A binder at this helical site on a DUF1987 domain-containing protein from Bacteroidota had to cover exposed hydrophobic side chains while accommodating the charged ones beside them. Burying the first kind is generally favorable, whereas burying a charge without a partner is costly.

Target sequence: MDIIILKETYDTPKVVLDKDKGIFEISGRSYPEDTAEFYIPILGWITEYVENANENTKFVFKMDYFNSSSYKPFLDILLKLSKLSAAGGNVQVEWYYKEGDWNVKEAGEEFAEIVDLSFTYKTFE

Starting nanobody: QVQLVESGGGLVQAGGSLRLSCAASGSISINRGVGWYRQAPGKQRELVAAIFASGFIYYADSVKGRFTLSRDNAKNTVYLQMNSLKPEDTAVYYCNVARNSPYWGQGTQVTVSS

Predicted structure:
């Protein structure tokens, strides 16, 4: 399947989705002007991926910031990963947050509990 | 015991309405994330609606525009108003809060007849 590589901008995250290399990452800042337009191709890729997923999937969120409109695409991604896990896939989410940014950490904990997925929490500078 | 109690289910005709309640007791607080889930026979449990501490509210596409989630902090209760019910909404409905996830209640049965 095709690879997604999007460079980080001031208001959109870096995105790397590469099935063959096993790289699944969203990082940086997310407050796009049109949230649905930005995330549609990403959600479409993940929808296709989970139908024929790798044995192991490690999905990385490394966010400096995300706005309230980004909650829905993040939750949609995590729900697809939760379905993969429930079907027997080995899924892990790594949730990075800047040291001291308790808002981002607490949002990750809330996402994990709502979707019933295993998160590993890590700090970055 | 500290737990969540779902109520308000029943049998209704298609097009009807029900209001489900999720009452938290003990030290459980609904001011962190709360999810409503449903499970039909032979299917996996699915998220139907959720409200986050931030105030963000999610609805599954299958219920968006028909279901409304609300929270009453004074009663420590979350509600799911279900309008325009369809037979495919037939399921046992569960609520759960963040930080109480290993404990699922009995749920409340919703049956929608055609």
């Amino acid at each position: 399947m095709d690879i997604i590589i999007l460079k980080e901008t001031y208001d959109t995250p870096k995105v790397v989705l590469d099935k063959d290399k096993g790289i699944f990452e969203i990082s940086g800042r997310s407050y796009p002007e049109d949230t649905a337009e930005f995330y549609i191709p990403i959600l479409g890729w993940i929808t296709e991926y989970v139908e024929n997923a790798n044995e192991n999937t490690k999905f990385v969120f490394k966010m400096d910031y995300f706005n309230s409109s980004s909650y829905k695409p993040f939750l949609d991604i995590l729900l697809k990963l939760s379905k993969l896990s429930a079907a027997g896939g080995n899924v892990q989410v790594e949730w990075y947050y800047k040291e001291g940014d308790w808002n981002v950490k607490e949002a990750g904990e809330e996402f994990a509990e709502i979707v019933d997925l295993s998160f590993t929490y890590k700090t970055f500078e | 015991q500290v737990q969540l109690v779902e109520s308000g289910g029943g049998l209704v005709q298609a097009g009807g309405s029900l209001r489900l309640s999720c009452a938290a007791s003990g030290s459980i607080s609904i001011n962190r994330g709360v999810g409503w889930y449903r499970q039909a026979p032979g299917k996996q449990r699915e998220l139907v609606a959720a409200i986050f501490a931030s105030g963000f509210i999610y609805y599954a596409d299958s219920v968006k525009g028909r279901f409304t989630l609300s929270r009453d902090n004074a009663k420590n209760t979350v509600y799911l108003q279900m309008n325009s019910l369809k037979p495919e909404d037939t399921a046992v409905y569960y609520c759960n809060v963040a930080r109480n996830s290993p404990y699922w209640g009995q749920g409340t049965q919703v049956t929608v007849s055609s």

All structures and outcomes here came from prediction, with no measurement behind them. Residues are numbered sequentially along each chain, not by an antibody scheme.

At the start, the binder's CDR2 lay across target Tyr71, Leu75, Leu79, Phe111 and Ile114, assisted by framework residues Tyr37 and Leu47. The binder's backbone hydrogen-bonded to target Glu110 and Glu113. Each mutant was made from the template, meaning the best design so far, and its swaps were dropped unless it became the new template.

## Mutant 1: F52Y

Binder Phe52, in CDR2, sat among target Tyr71, Leu75, Glu110, Phe111 and Ile114. The F52Y variant was predicted to be a far worse binder than the template. It could not be placed reliably on the target, perhaps because this largely nonpolar spot had no room for a hydroxyl.

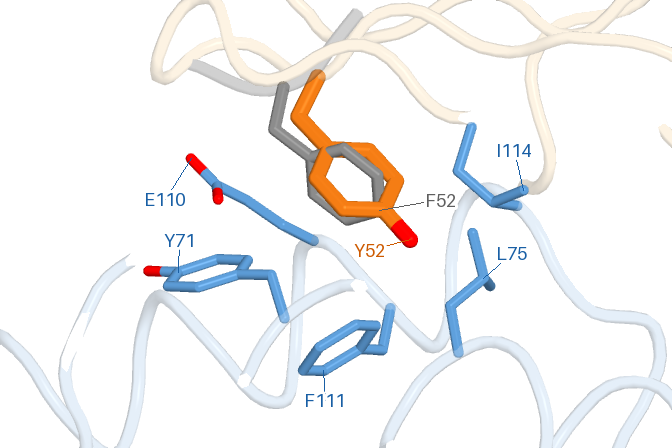
F52Y beside target Tyr71, Leu75, Glu110, Phe111 and Ile114, with the old side chain gray, the new one orange and target residues blue. In every panel, a dashed line is a polar contact in that particular model; the description keeps to bonds found in a majority of the models.

## Mutant 2: G33K+S54L+A98H

The backbone of binder Gly33 (CDR1) bonded to target Glu110, Ser54 (CDR2) grazed target Tyr71, and Ala98 (CDR3) rested on target Glu113. With G33K+S54L+A98H, modelled association was strongly disfavored relative to the template. Lys33 formed a salt bridge with target Glu106 and Leu54 met Tyr71, but the binder shifted, and its Tyr37 and Leu47 let go of target Ile114. Those losses may have outweighed the gains.

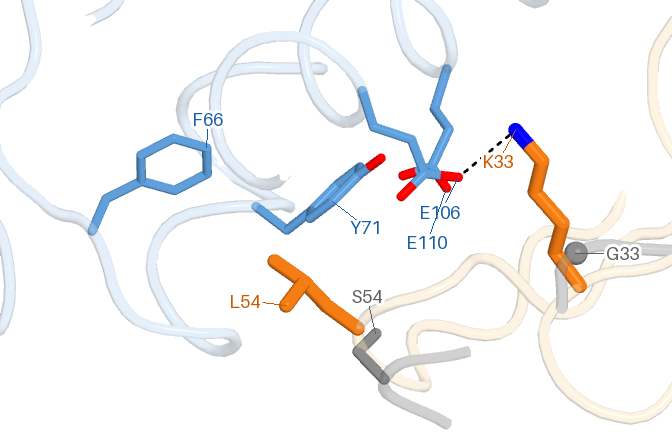
G33K and S54L near target Tyr71, Glu106 and Glu110, with the old binder laid onto the new pose.

## Mutant 3: F52S

This swap removed the binder ring lying between target Tyr71, Leu75, Phe111 and Ile114. F52S vs. the template, as predicted: far weaker. No dependable pose emerged, and serine was probably too small and polar to cover the patch.

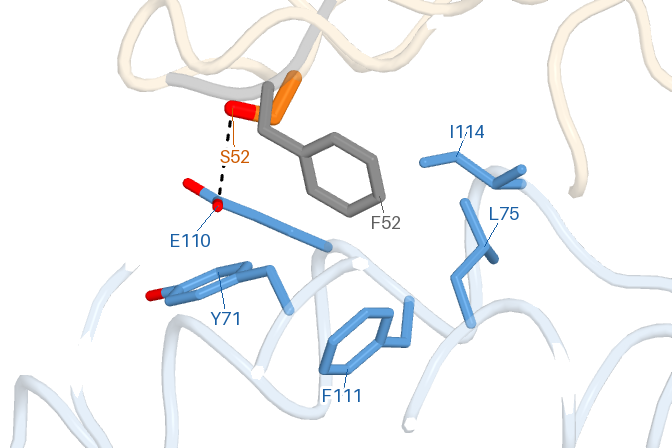
F52S among target Tyr71, Leu75, Phe111 and Ile114.

## Mutant 4: F56Q+Y58F

In CDR2, binder Phe56 lay against target Tyr71 and Lys72, and Tyr58 against target Leu75 and Leu79. Once F56Q+Y58F was in the sequence, predicted affinity was much lower. Gln56 touched target Ser68 and Tyr71, while Phe58 kept both leucines and added Lys72. Losing either the ring at 56 or the hydroxyl at 58 could have been responsible.

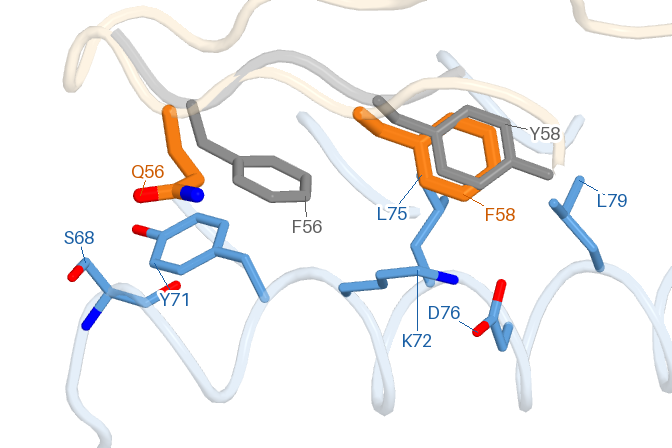
F56Q and Y58F with target Ser68, Tyr71, Lys72, Leu75 and Leu79.

## Mutant 5: G35H

Binder Gly35, in CDR1, only brushed target Ile114. G35H tended to worsen modelled binding. His35 reached Ile114 and hydrogen-bonded to target Glu110, but binder Gly33 lost its own bond to Glu110, and binder Leu47 and Ala50 lost hydrophobic contacts. The added bulk seemed to displace its neighbors.

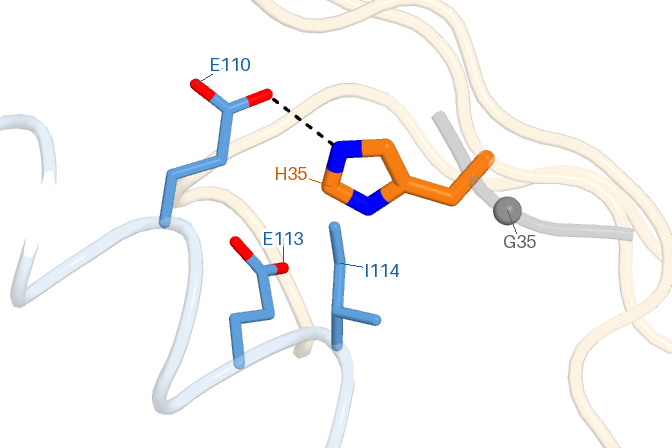
G35H near target Glu110, Glu113 and Ile114.

## Mutant 6: F52L+A53S+R99G

Binder Phe52 filled the hydrophobic patch, while the backbones of Ala53 (CDR2) and Arg99 (CDR3) bonded to target Glu110 and Glu113, respectively. The F52L+A53S+R99G variant was a better predicted binder and became the template.

Leu52 retained target Tyr71, Glu110 and Phe111, and Ser53 added a side-chain hydrogen bond to Glu110. Gly99 gave up the Glu113 bond, while binder Tyr58 gained one to target Asp76. Better pairing of Glu110 and Asp76 plausibly helped, though no single swap could be credited.

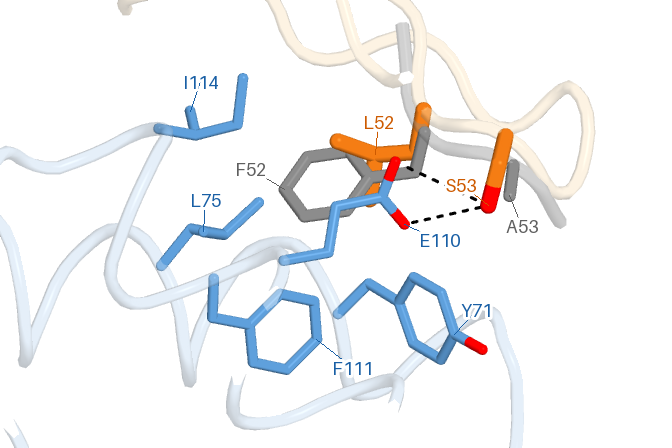
F52L and A53S with target Tyr71, Leu75, Glu110, Phe111 and Ile114.

## Mutant 7: G33L+G35Y+Y58D

Binder Gly33 bonded to target Glu110, Gly35 skimmed target Ile114, and Tyr58 engaged target Lys72, Leu75, Asp76 and Leu79. For the binder carrying G33L+G35Y+Y58D, computed association was heavily disfavored. The pose was uncertain. Aspartate may have repelled Asp76 and uncovered the leucines, and the enlarged CDR1 residues may have crowded the interface.

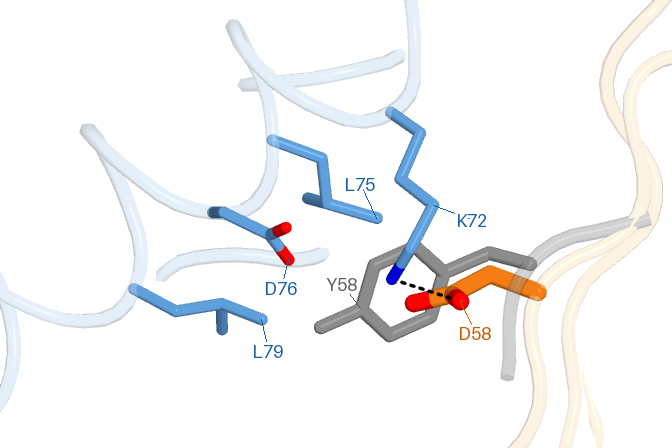
Y58D beside target Lys72, Leu75, Asp76 and Leu79.

## Mutant 8: G33I+S54N

Binder Gly33 offered its backbone to target Glu110, and Ser54 scarcely reached target Tyr71. G33I+S54N vs. the template: about equivalent in prediction, so neither swap was kept. Ile33 traded the backbone bond for packing against Glu110 and target Ile114, and binder Leu52 slipped off Glu110. New hydrogen bonds, from Asn54 to Tyr71 and from binder Tyr59 to target Lys72, may have balanced the losses.

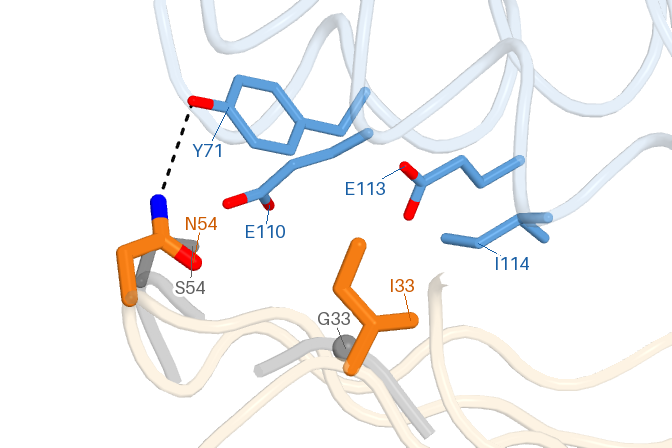
G33I and S54N with target Tyr71, Glu110 and Ile114.

## Mutant 9: G33K+L52M

Binder Gly33 and Leu52 both met target Glu110, and Leu52 also touched target Tyr71 and Phe111. With G33K+L52M in place, expected affinity was much lower. Met52 kept those contacts and added target Ile114. Lys33 lay against Ile114 without bonding to Glu110, so an unpaired charge on a nonpolar surface was a likely cost, although methionine could have contributed.

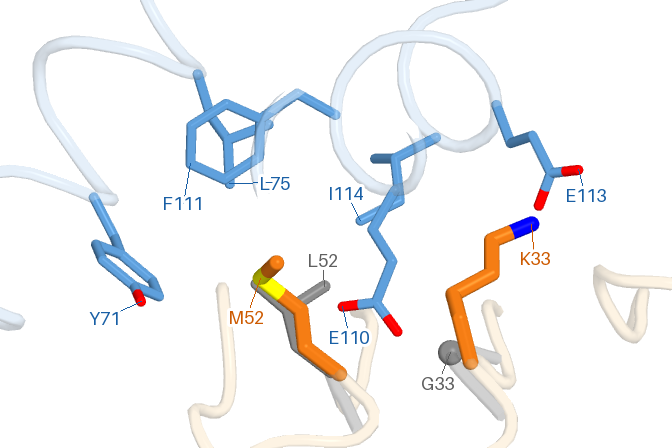
G33K and L52M near target Tyr71, Glu110, Phe111 and Ile114.

## Mutant 10: I30N

Binder Ile30, in CDR1, had no lasting contact with the target. I30N tended to improve predicted binding and joined the template. Asn30 made no stable contact either, although the backbone of binder Tyr59 gained a bond to target Lys72. The contacts did not explain how the swap acted.

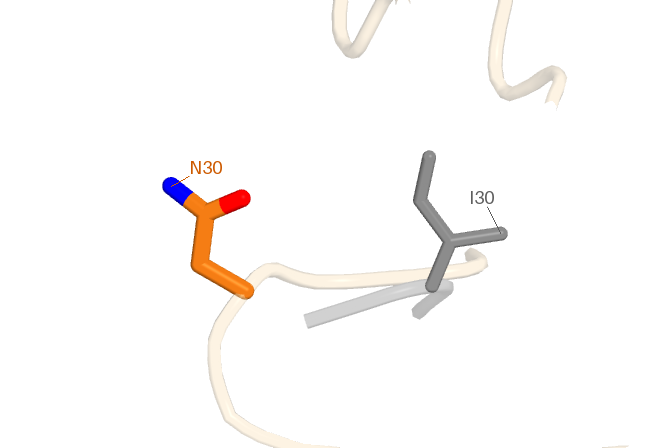
I30N, with the old binder laid onto the new pose and no target residue near enough to draw.

## Mutant 11: L52T+S53N+S101R

Binder Leu52 occupied the hydrophobic patch, Ser53 held target Glu110, and Ser101 (CDR3) grazed target Asp116. The L52T+S53N+S101R variant was modelled as a far worse binder than the template. It had no trustworthy pose. Disturbing both the packing at 52 and the hydrogen bonding at 53 was a plausible cause.

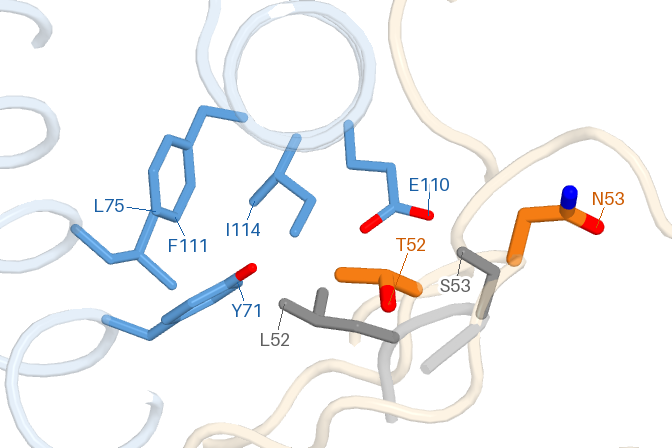
L52T and S53N with target Tyr71, Glu110, Phe111 and Ile114.

## Mutant 12: V34F+G35Y+L52A

Binder Val34 and Gly35, in CDR1, lightly touched target Ile114, while Leu52 contacted it along with target Tyr71, Glu110 and Phe111. For V34F+G35Y+L52A, predicted association was strongly disfavored. Phe34 found no consistent partner and Ala52 hardly reached the target. Tyr35 bonded to Glu110 while binder Gly33 lost that bond, as with His35. Bulk at 35 apparently could not replace the packing at 52.

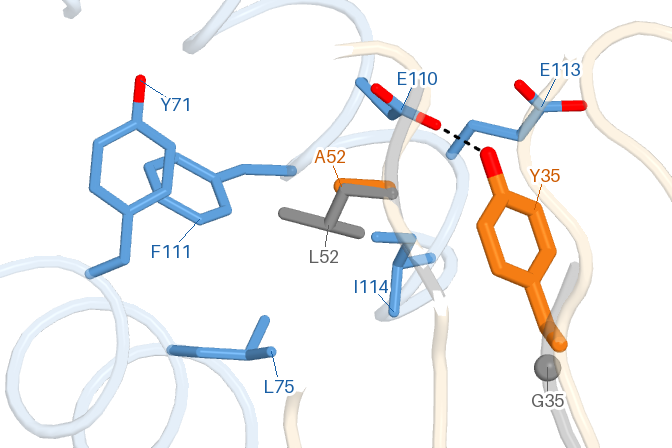
G35Y and L52A near target Tyr71, Glu110, Phe111 and Ile114.

## Mutant 13: G33I+A98G

Binder Gly33 bonded to target Glu110, and Ala98 rested on target Glu113 and Ile114. Once G33I+A98G was introduced, computed affinity was lower. Ile33 leaned on all of these residues, but the backbone bond was gone and Gly98 merely brushed Glu113. The new packing seemingly fell short of repaying those losses.

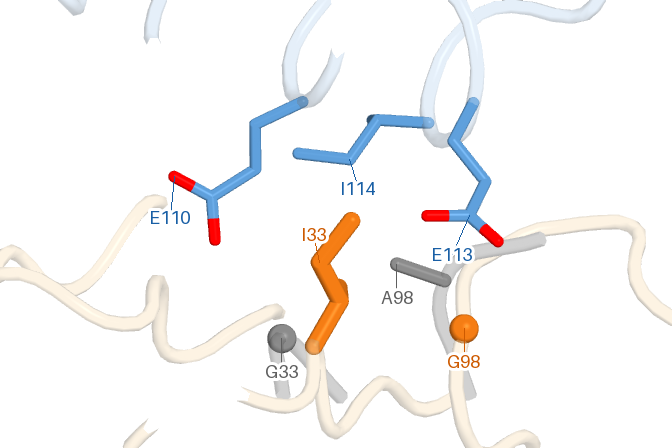
G33I and A98G with target Glu110, Glu113 and Ile114.

## Mutant 14: G33I

Here binder Gly33, the backbone partner of target Glu110, was swapped alone. G33I vs. the template: far weaker by prediction. Ile33 pressed against Glu110 and target Ile114 without the hydrogen bond, and binder Leu47 and Ala98 both lost Ile114. In this setting, isoleucine may have competed with its neighbors for the same surface.

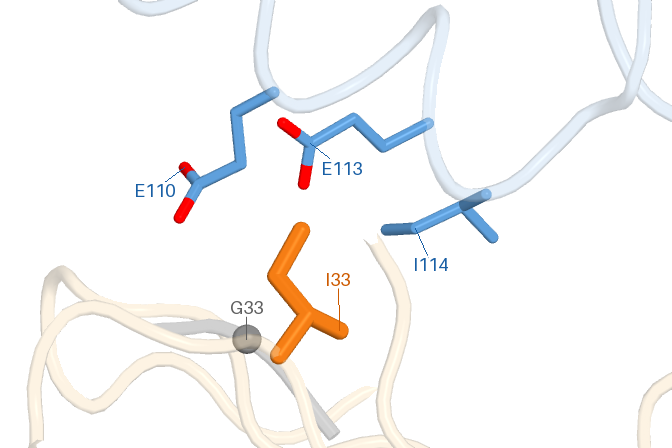
G33I beside target Glu110, Glu113 and Ile114.

## Mutant 15: S53T+Y58Q

Binder Ser53 bonded to target Glu110, while Tyr58 covered target Lys72, Leu75 and Leu79 and bonded to target Asp76. S53T+Y58Q worsened predicted binding sharply. No reliable complex was obtained. Glutamine probably could not replace the flat aromatic surface, and threonine's extra methyl may have fitted poorly.

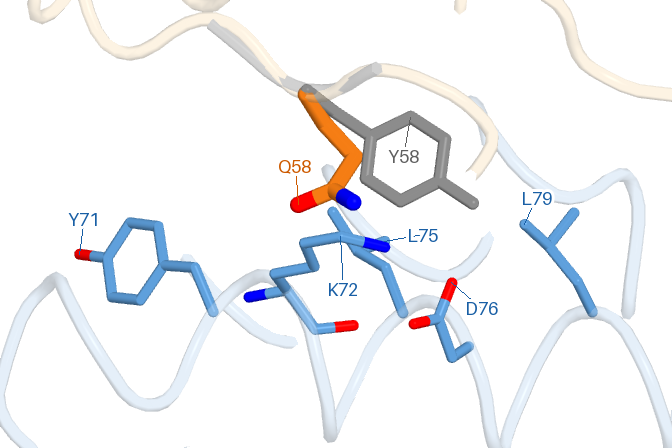
Y58Q near target Lys72, Leu75, Asp76 and Leu79, with the mutant laid onto the template's pose.

## Mutant 16: F56L+Y59L

In CDR2, binder Phe56 spanned target Ser68, Tyr71 and Lys72, and the Tyr59 backbone bonded to Lys72. The F56L+Y59L variant was a far worse binder in the predictions. Leu56 no longer reached Lys72, Leu59 lost the bond, and binder Leu52 came away from target Phe111 and Ile114. One or both rings may have helped seat the loop.

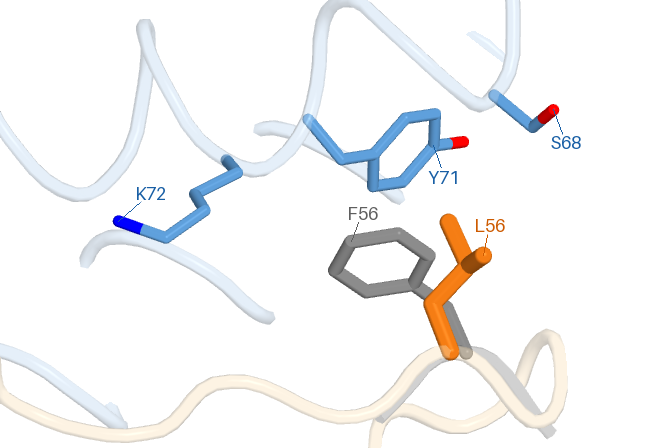
F56L with target Ser68, Tyr71 and Lys72.

## Mutant 17: G33I+P102G

Binder Gly33 bonded to target Glu110, whereas Pro102, in CDR3, made no persistent contact. For the binder carrying G33I+P102G, predicted association was favored over the template, and both swaps were kept.

Ile33 again met Glu110 and target Ile114, and binder Leu47 and Ala98 again lost Ile114. This time, however, binder Asn100 formed hydrogen bonds with the backbone and side chain of target Glu113. Since G33I alone had fared badly on the same template, P102G made the difference. Gly102 did not engage the target, so it presumably freed CDR3 to settle against Glu113.

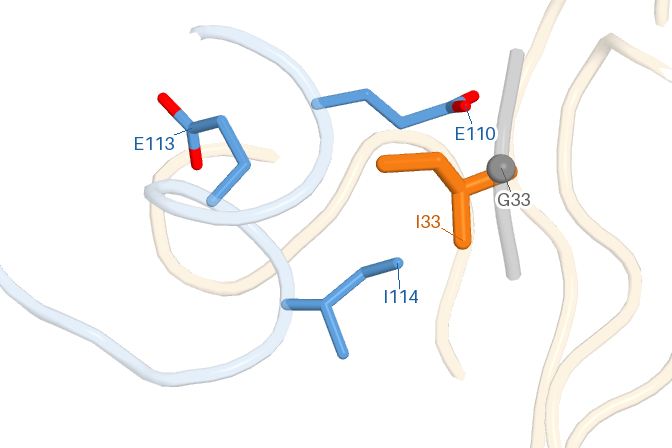
G33I near target Glu110, Glu113 and Ile114.

## Mutant 18: S53N+F56L

Binder Ser53 held target Glu110 by backbone and hydroxyl, and Phe56 covered target Ser68, Tyr71 and Lys72. With S53N+F56L in the sequence, expected affinity was much lower. Asn53 touched Glu110 but bonded only through its backbone, and Leu56 kept only Ser68. Binder Tyr37 and Leu52 also lost target Ile114, suggesting a wider loosening.

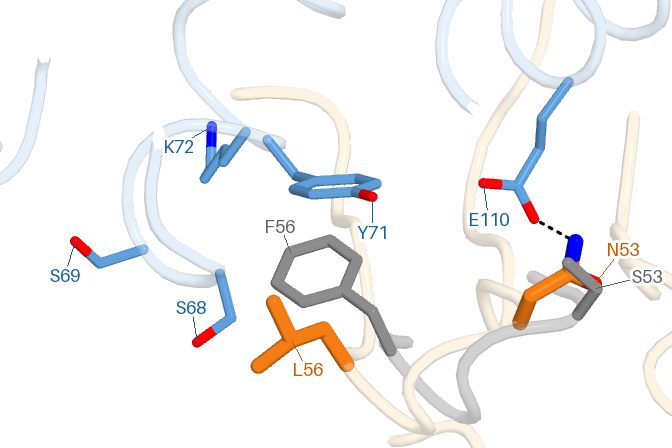
S53N and F56L with target Ser68, Tyr71, Lys72 and Glu110.

## Mutant 19: I33V+L52A

Binder Ile33 and Leu52 shared target Glu110 and Ile114, with Leu52 extending to target Tyr71 and Phe111. I33V+L52A greatly worsened modelled binding. The binder found no convincing placement, probably because the shortened side chains left the hydrophobic center underfilled.

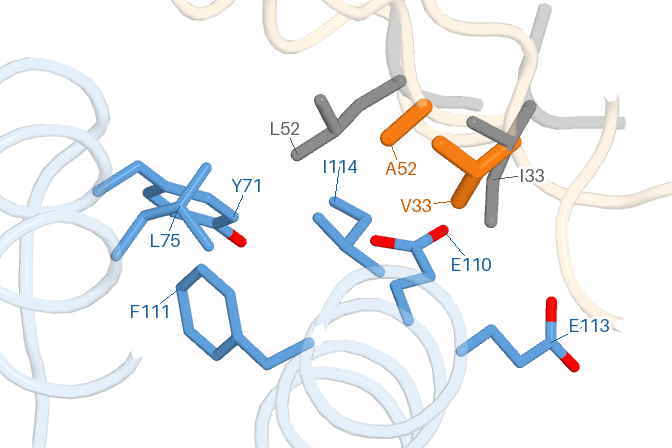
I33V and L52A among target Tyr71, Glu110, Phe111 and Ile114.

## The resulting design

The best design was mutant 17, predicted to bind far better than the start and with a confidently modelled interface. It carried I30N+G33I+F52L+A53S+R99G+P102G.

Final sequence: QVQLVESGGGLVQAGGSLRLSCAASGSISNNRIVGWYRQAPGKQRELVAAILSSGFIYYADSVKGRFTLSRDNAKNTVYLQMNSLKPEDTAVYYCNVAGNSGYWGQGTQVTVSS

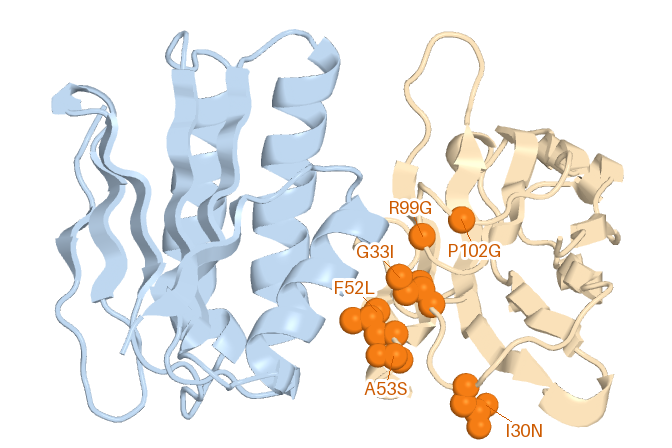
The final complex, with the target pale blue, the binder pale orange and side chains that differ from the start as orange spheres.

The predictions favored a substantial nonpolar side chain at binder position 52, leucine in the best design, against target Tyr71, Phe111 and Ile114. Beside it they favored a small hydrogen-bond donor, Ser53, for target Glu110. Aromatic rings completed the CDR2 surface, with Phe56 over target Tyr71 and Lys72, and Tyr58 covering target Leu75 and Leu79 while bonding to Asp76. In the framework, binder Tyr37 bonded to the backbone of target Ile114, and binder Asp61 paired with target Lys72, though close to the like charge of Asp76.

Binder Ile33 was part of a predicted gain only alongside Gly102, in a design whose Asn100 and Ser101 hydrogen-bonded to target Glu113. Binder Asn30 was favored for unclear reasons. The predictions argued against tyrosine or small residues at binder position 52 and bulk at 35. On the less direct evidence of combined swaps, they also disfavored lysine at 33, larger residues at 53 and the loss of either ring at 56 or 58.